# Shaping a minibinder against a HAD-type phosphatase

A glutamate stood out as the only charged residue in a site otherwise made of helical leucines and two loops, one rich in proline. The target was a NIF family HAD-type phosphatase from Gammaproteobacteria, possibly a single domain of it, and the design was a 94-residue minibinder. Every structure and outcome here was predicted by computation, and none was checked by experiment.

Target sequence: MNSNKLKSSYEFSIAPNSVLALDLEGTLISNAMSQIPRPNLHPFLTNCKQAFQRIVIFTAINEERFRKIAILLSDEGAAPEWFKDLEYINWSGEHKDLNFIPNSNMSRTILVDDRVEYIQPSQIDYWLYIPEFAPPYPGADNELNLLWEKLLKRHSDLMK

Starting binder: SEEEIEEMLEHMKRLIEDLKRAIRLGADEEGLDELIREFVKAMIKKYPSFVELADRVADRAEERFGKKDPEAKKLIELFRKVAKEVIEEYLEEQ

Co-folded model of the target and the binder:
Amino acid sequence: MNSNKLKSSYEFSIAPNSVLALDLEGTLISNAMSQIPRPNLHPFLTNCKQAFQRIVIFTAINEERFRKIAILLSDEGAAPEWFKDLEYINWSGEHKDLNFIPNSNMSRTILVDDRVEYIQPSQIDYWLYIPEFAPPYPGADNELNLLWEKLLKRHSDLMK
Amino acid sequence: SEEEIEEMLEHMKRLIEDLKRAIRLGADEEGLDELIREFVKAMIKKYPSFVELADRVADRAEERFGKKDPEAKKLIELFRKVAKEVIEEYLEEQ
């Protein structure tokens, strides 16, 4: 048995007390107007659900708009049905300060966002960058798959 | 170059599809304007020659996508209007 394969099988166990905070526009979808699902959105979200204890939506879009977008994505088969029910983070100000996430341990939290200007400067170590999903699109956007590989490494560290 | 123009046309095709989706989801003209403005800014960054080629690309997009698709033709005309504004703004900033 390959030892790397054995470690990989543990990648889908829930990381205790973990929080995955996901941006919406430019990260999971194009923008609030066209609402184009990023390629591989559904399997990406499915993988995240199996690996992280909490998944929260941390976006500049208000909750009502998020819920409507999420329902559309689920109806189109681009997102799992539970996506519309994810915890929404209320926040204000210039930065997505992880202190806005209630009942969480910052050291076990990962913020995924395409825009560095949203990142609280003192919290940059908890940020995981993804290139913006916006036109002009490359031939095929593969960034959610690449992000998942990075998340697997963070998951492994959280499982220690 | 002709290769560069073909790449730009593929991006234009995708823009037209994105704008059609935005319309189906209730976007008004101001929303479409914003989408086009962001597209043009990004195209200038990727292809500096887009500043000089935008009208030619629009002409070819109209010929290729607009002949049998009245909605695409209207969207390409909106693109021409908005692209002109964005390019003028860009040139004034240079």

The binder faced the site with its first two helices. Each candidate carried one substitution in the binder and was compared with the working design, the best up to that point.

## Leucine 25 to valine

Leu25, on the first helix, lay against the target's Ser34, Gln35 and Leu72. With valine, computed binding went up sharply, and the candidate became the working design. Val25 kept Gln35 and Leu72 but let go of Ser34. A shorter hydrophobic side chain may have let the helix settle more comfortably.

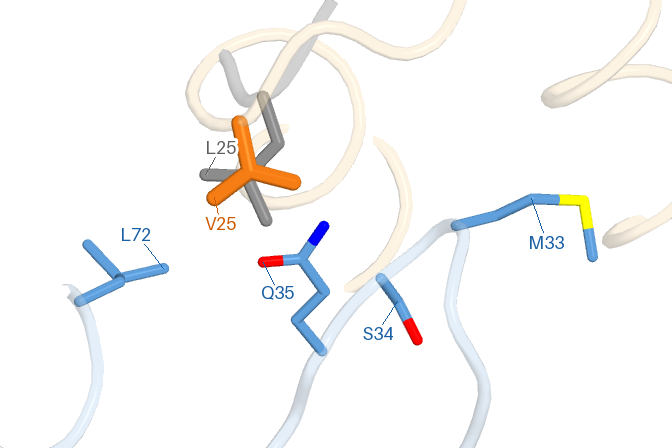
Leucine 25 to valine near the target's Met33, Ser34, Gln35 and Leu72, with the old side chain gray, the new one orange and target residues blue. Only one of the repeated predictions is pictured each time, with dashes for its possible hydrogen bonds; some don't hold up in repeat predictions, and the text doesn't count them.

## Arginine 21 to threonine

Arg21, also on the first helix, formed a salt bridge with that target glutamate, Glu76, hydrogen-bonded to the backbone of Ser34 and Gln35, and touched Ile36. Threonine was strongly disfavored by the calculation. No reliable binding arrangement emerged, probably because this short, neutral residue could not span loop and glutamate.

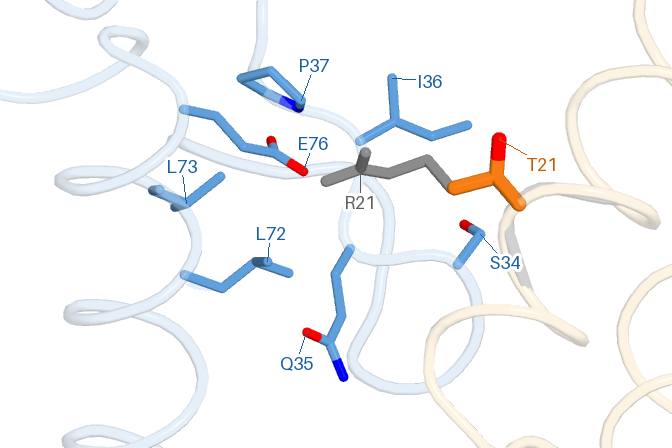
Arginine 21 to threonine, overlaid on the earlier pose, near the target's Ser34, Gln35 and Glu76.

## Arginine 14 to leucine

Arg14, earlier on that helix, rested on the target's Tyr137. The leucine candidate ranked far worse. Leu14 hardly reached the tyrosine, although the binder's Arg21 picked up Ser34. Arginine's length apparently mattered more than added hydrophobicity.

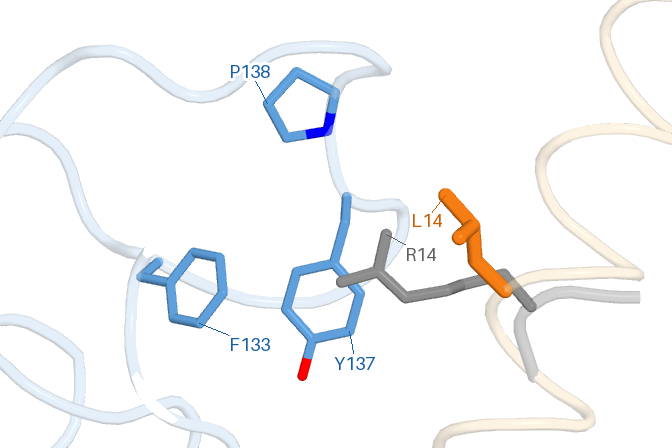
Arginine 14 to leucine beside the target's Phe133, Tyr137 and Pro138.

## Arginine 21 to lysine

Lysine kept the positive charge with which Arg21 met the target's Glu76 while bonding to the loop backbone. It was predicted to bind far worse, and its placement was uncertain. Charge alone seemed insufficient: arginine's broad guanidinium group can donate hydrogen bonds to several partners more readily than lysine's amine.

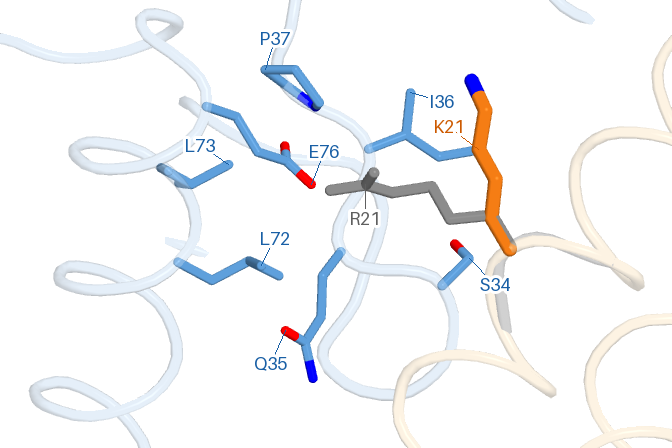
Arginine 21 to lysine, overlaid on the earlier pose, near the target's Ser34, Gln35 and Glu76.

## Phenylalanine 39 to proline

Phe39, on the second helix, only grazed the target's Pro135. Proline had a strongly negative predicted effect and left no dependable model of the complex. Lacking a backbone amide hydrogen, it may have disrupted the helix as well as removing the aromatic ring.

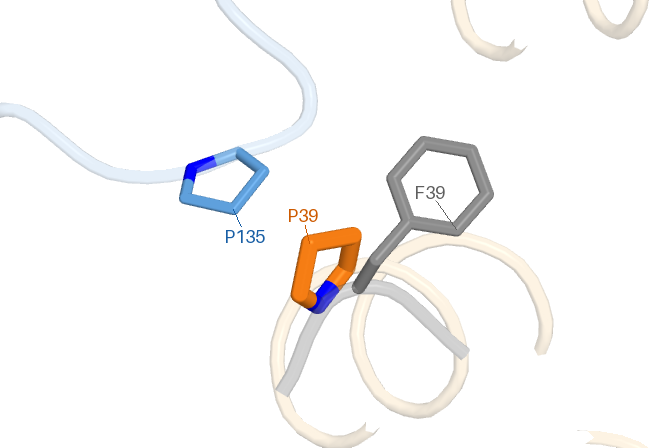
Phenylalanine 39 to proline, overlaid on the earlier pose, beside the target's Pro135.

## Histidine 11 to aspartate

His11, on the first helix, sat against the target's Pro136. Aspartate was favored by the calculation and joined Val25 in the working design. It still touched Pro136, while the binder's Arg14 shifted from Tyr137 to Pro136 and Phe39 closed onto Pro135. The smaller side chain perhaps gave these neighbors room.

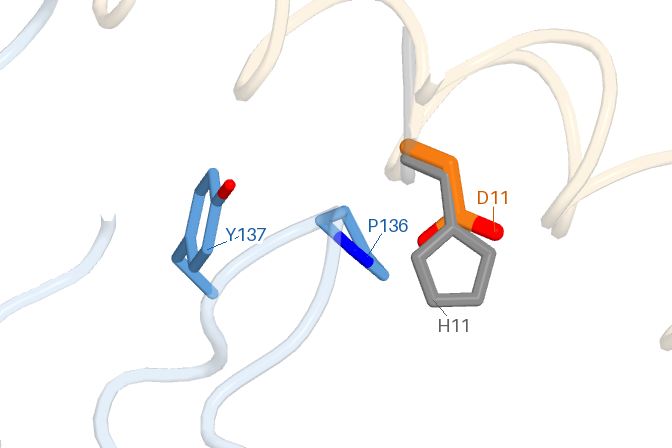
Histidine 11 to aspartate beside the target's Pro136 and Tyr137.

## Alanine 27 to methionine

Ala27, in the loop between the two helices, barely brushed the target's Met33. Computed binding fell steeply with methionine. The complex could not be modelled with confidence, so crowding at the turn remained only a guess.

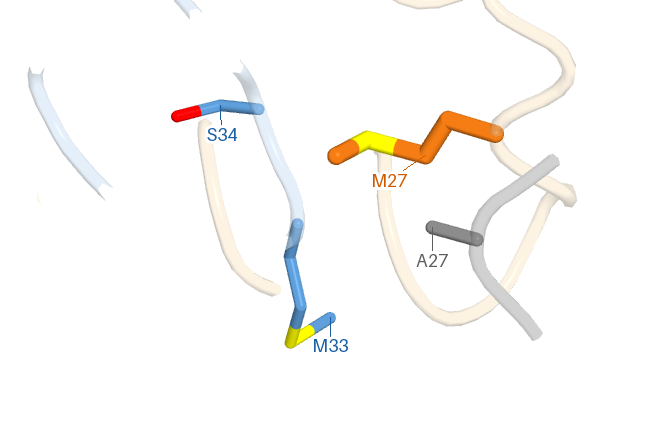
Alanine 27 to methionine near the target's Met33 and Ser34.

## Glycine 31 to valine

Gly31, early in the second helix, also made only glancing contact with the target's Met33. Valine ranked worse. It did pack against Met33, and the binder gained contacts with the target's Asn31, Pro37 and Gly139. However, the binder's Asp11 and Arg14 lost Pro136, and Ala22 lost Ser34, suggesting that the added bulk displaced the helices.

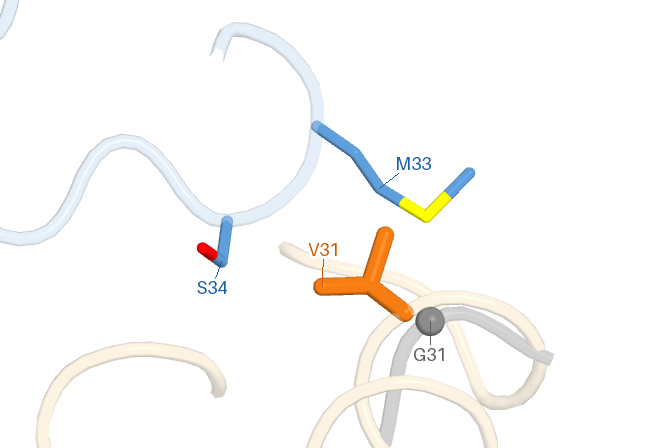
Glycine 31 to valine near the target's Met33 and Ser34, with the old binder overlaid on the new pose.

## Leucine 35 to tyrosine

Leu35, on the second helix, nestled against the target's Met33 and Ser34. Tyrosine was predicted to bind much worse and yielded no trustworthy pose. Its large, rigid ring may not have fitted leucine's space.

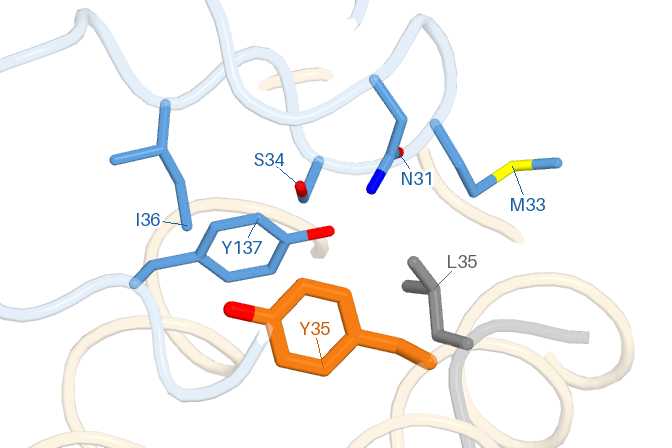
Leucine 35 to tyrosine near the target's Asn31, Met33, Ser34, Ile36 and Tyr137.

## Valine 25 to asparagine

Val25 now rested on the target's Gln35. The calculation heavily disfavored asparagine and could not place the binder securely. Since asparagine is close to valine in size, this position seemed to need nonpolar character as well as compactness.

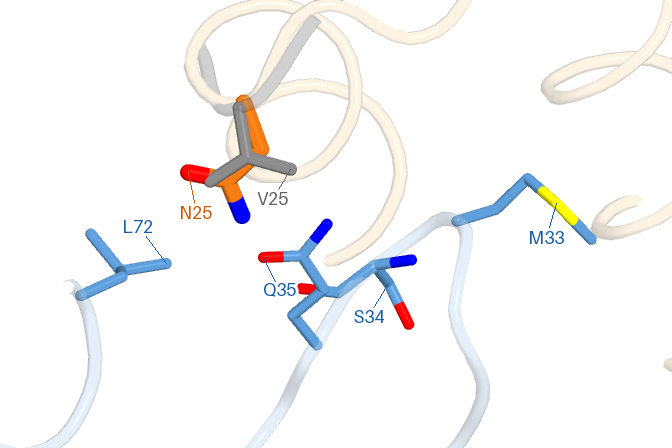
Valine 25 to asparagine, overlaid on the earlier pose, near the target's Met33, Ser34, Gln35 and Leu72.

## Phenylalanine 39 to glutamate

In the working design, Phe39 covered the target's Pro135 and Pro136. The glutamate candidate ranked far lower, with no convincing docked arrangement. Glutamate suits helices, so this result pointed to the ring itself, as aromatic faces pack well against proline.

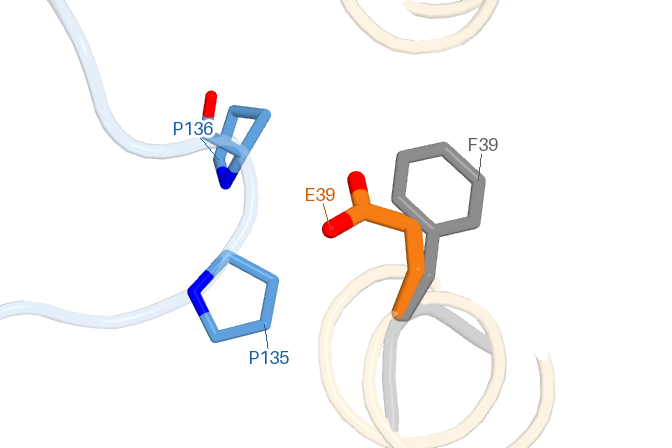
Phenylalanine 39 to glutamate, overlaid on the earlier pose, beside the target's Pro135 and Pro136.

## Alanine 42 to glycine

Ala42, a helical turn further along, touched the target's Pro135. With glycine, computed binding went down. Position 42 no longer held a consistent contact, though the binder's Arg21 gained Ile36. Removing the methyl group probably cost both packing and helix stability.

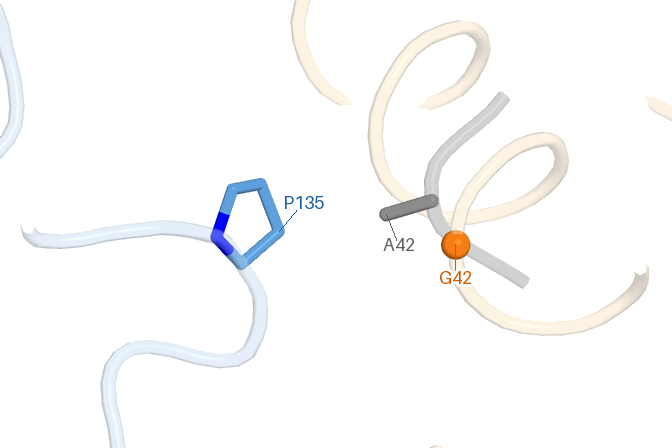
Alanine 42 to glycine beside the target's Pro135.

## Leucine 35 to arginine

Arginine put a long, charged side chain where Leu35 met the target's Met33 and Ser34. The predicted effect was strongly negative, and the binder's position was left unresolved. As with tyrosine, a larger and more polar residue seemed ill suited to packing beside the methionine.

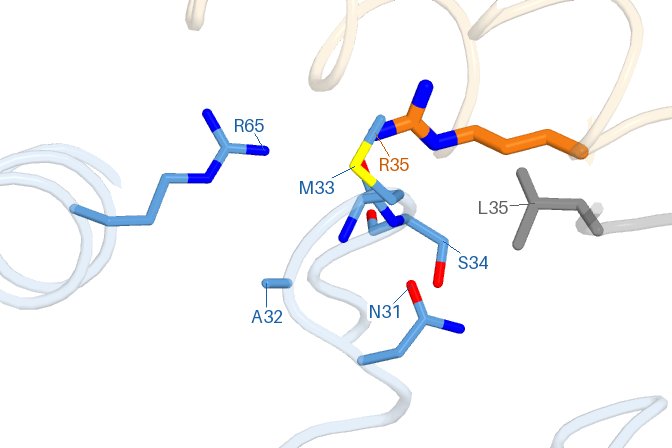
Leucine 35 to arginine near the target's Asn31, Met33, Ser34 and Arg65.

## Aspartate 11 to tyrosine

Asp11 lay against the target's Pro136. Tyrosine was predicted to bind worse. It too touched Pro136, and the binder's Met43 and Arg21 gained Pro136 and Ile36 respectively, but Arg14 lost Pro136. Like histidine, this ring may have kept Arg14 away from the proline.

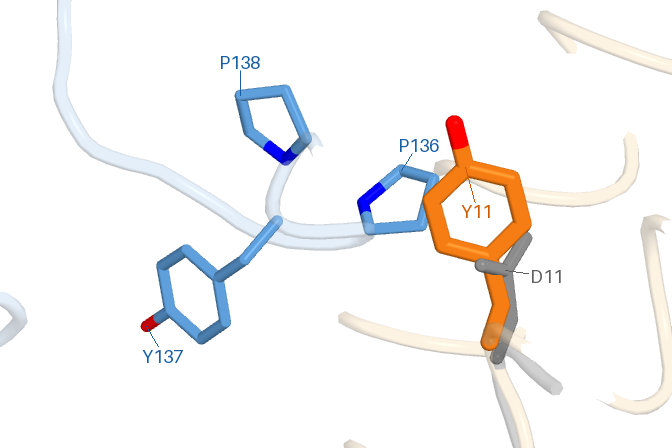
Aspartate 11 to tyrosine beside the target's Pro136, Tyr137 and Pro138.

## Aspartate 18 to glutamate

Asp18, midway along the first helix, touched only the target's Ile36. Glutamate ranked better and was carried into the working design. Glu18 hydrogen-bonded to the target's Asn31 and Ser34 and packed against Ser34, Ile36 and Tyr137. The binder's Arg21 added packing on Gln35 and Ile36, while Leu35 lost Ser34 and Phe39 lost Pro135. One extra methylene apparently brought the same charge within reach of polar partners.

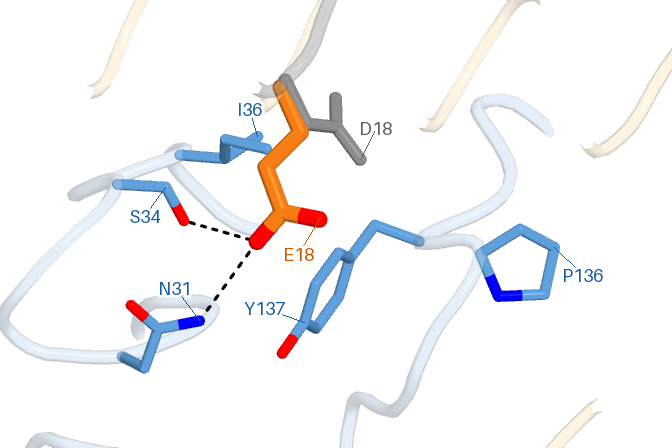
Aspartate 18 to glutamate among the target's Asn31, Ser34, Ile36, Pro136 and Tyr137.

## Arginine 21 to asparagine

Arg21 now lay along the target's Ser34, Gln35 and Ile36, with its backbone hydrogen bonds and Glu76 salt bridge intact. Asparagine was disfavored by the calculation. Asn21 retained the Ser34 backbone bond and Ile36 contact, and the binder's Arg24 took over the bridge to Glu76. That substitute pairing may have softened the loss without repaying it.

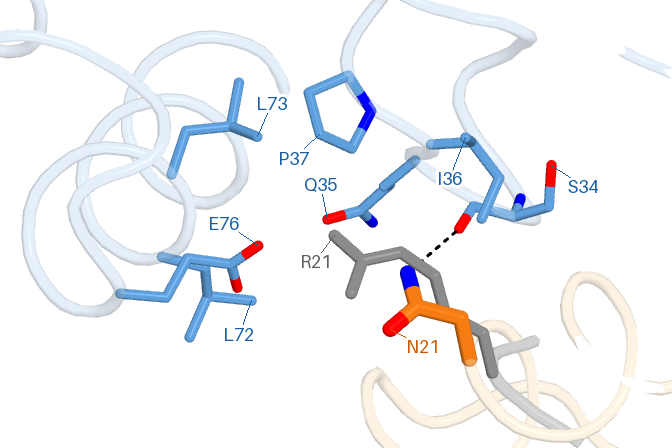
Arginine 21 to asparagine near the target's Ser34, Gln35, Ile36 and Glu76.

## Arginine 21 to phenylalanine

Phenylalanine offered a nonpolar ring where Arg21 linked the target's loop backbone to Glu76. Computed binding dropped sharply. Phe21 packed on Ser34 and Gln35 but made neither hydrogen bonds nor a salt bridge. The binder's Arg14 also lost Pro136 and Pro138, and Glu18 lost its bond to Asn31. Packing alone seemed unable to anchor the helix.

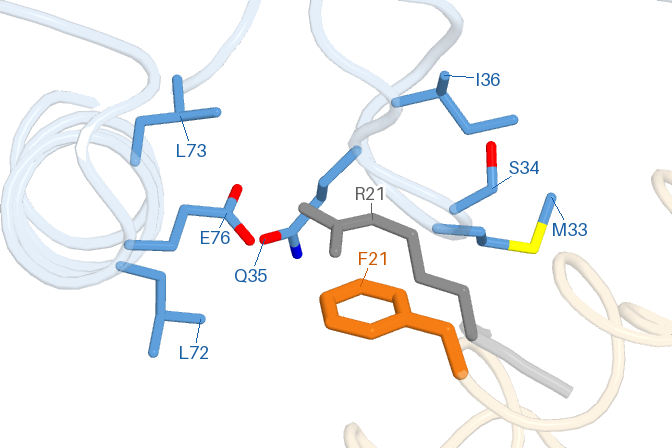
Arginine 21 to phenylalanine near the target's Ser34, Gln35, Ile36 and Glu76.

## The resulting design

The best design combined leucine 25 to valine, histidine 11 to aspartate and aspartate 18 to glutamate. It ranked far better than the start, with a confidently predicted interface.

Final binder: SEEEIEEMLEDMKRLIEELKRAIRVGADEEGLDELIREFVKAMIKKYPSFVELADRVADRAEERFGKKDPEAKKLIELFRKVAKEVIEEYLEEQ

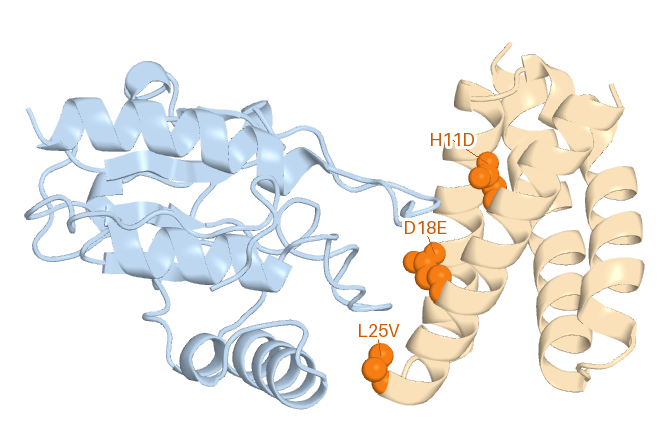
The whole final complex, with the target pale blue, the binder pale orange and the side chains that differ from the start as orange spheres.

## What the predictions favored

On the binder's first helix, the predictions favored arginine at 21, joining the target's Ser34 and Gln35 backbone to Glu76; no replacement tried matched it. They preferred glutamate at 18, long enough to reach the target's Asn31 and Ser34, and a compact nonpolar residue at 25 against Gln35.

Along the target's proline-rich loop, they favored a small aspartate at binder position 11 and a long arginine at 14, supported from the second helix by an aromatic ring at 39 and alanine at 42. Beside the target's Met33, they preferred leucine at 35 and small residues at 27 and 31.

The changes to avoid, by these predictions, were added bulk near Met33, rings at 11, shortening at 14, polar side chains at 25, 35 or 39, and proline at 39 or glycine at 42. A new contact was not enough by itself, since several candidates gained one, lost others and ranked worse.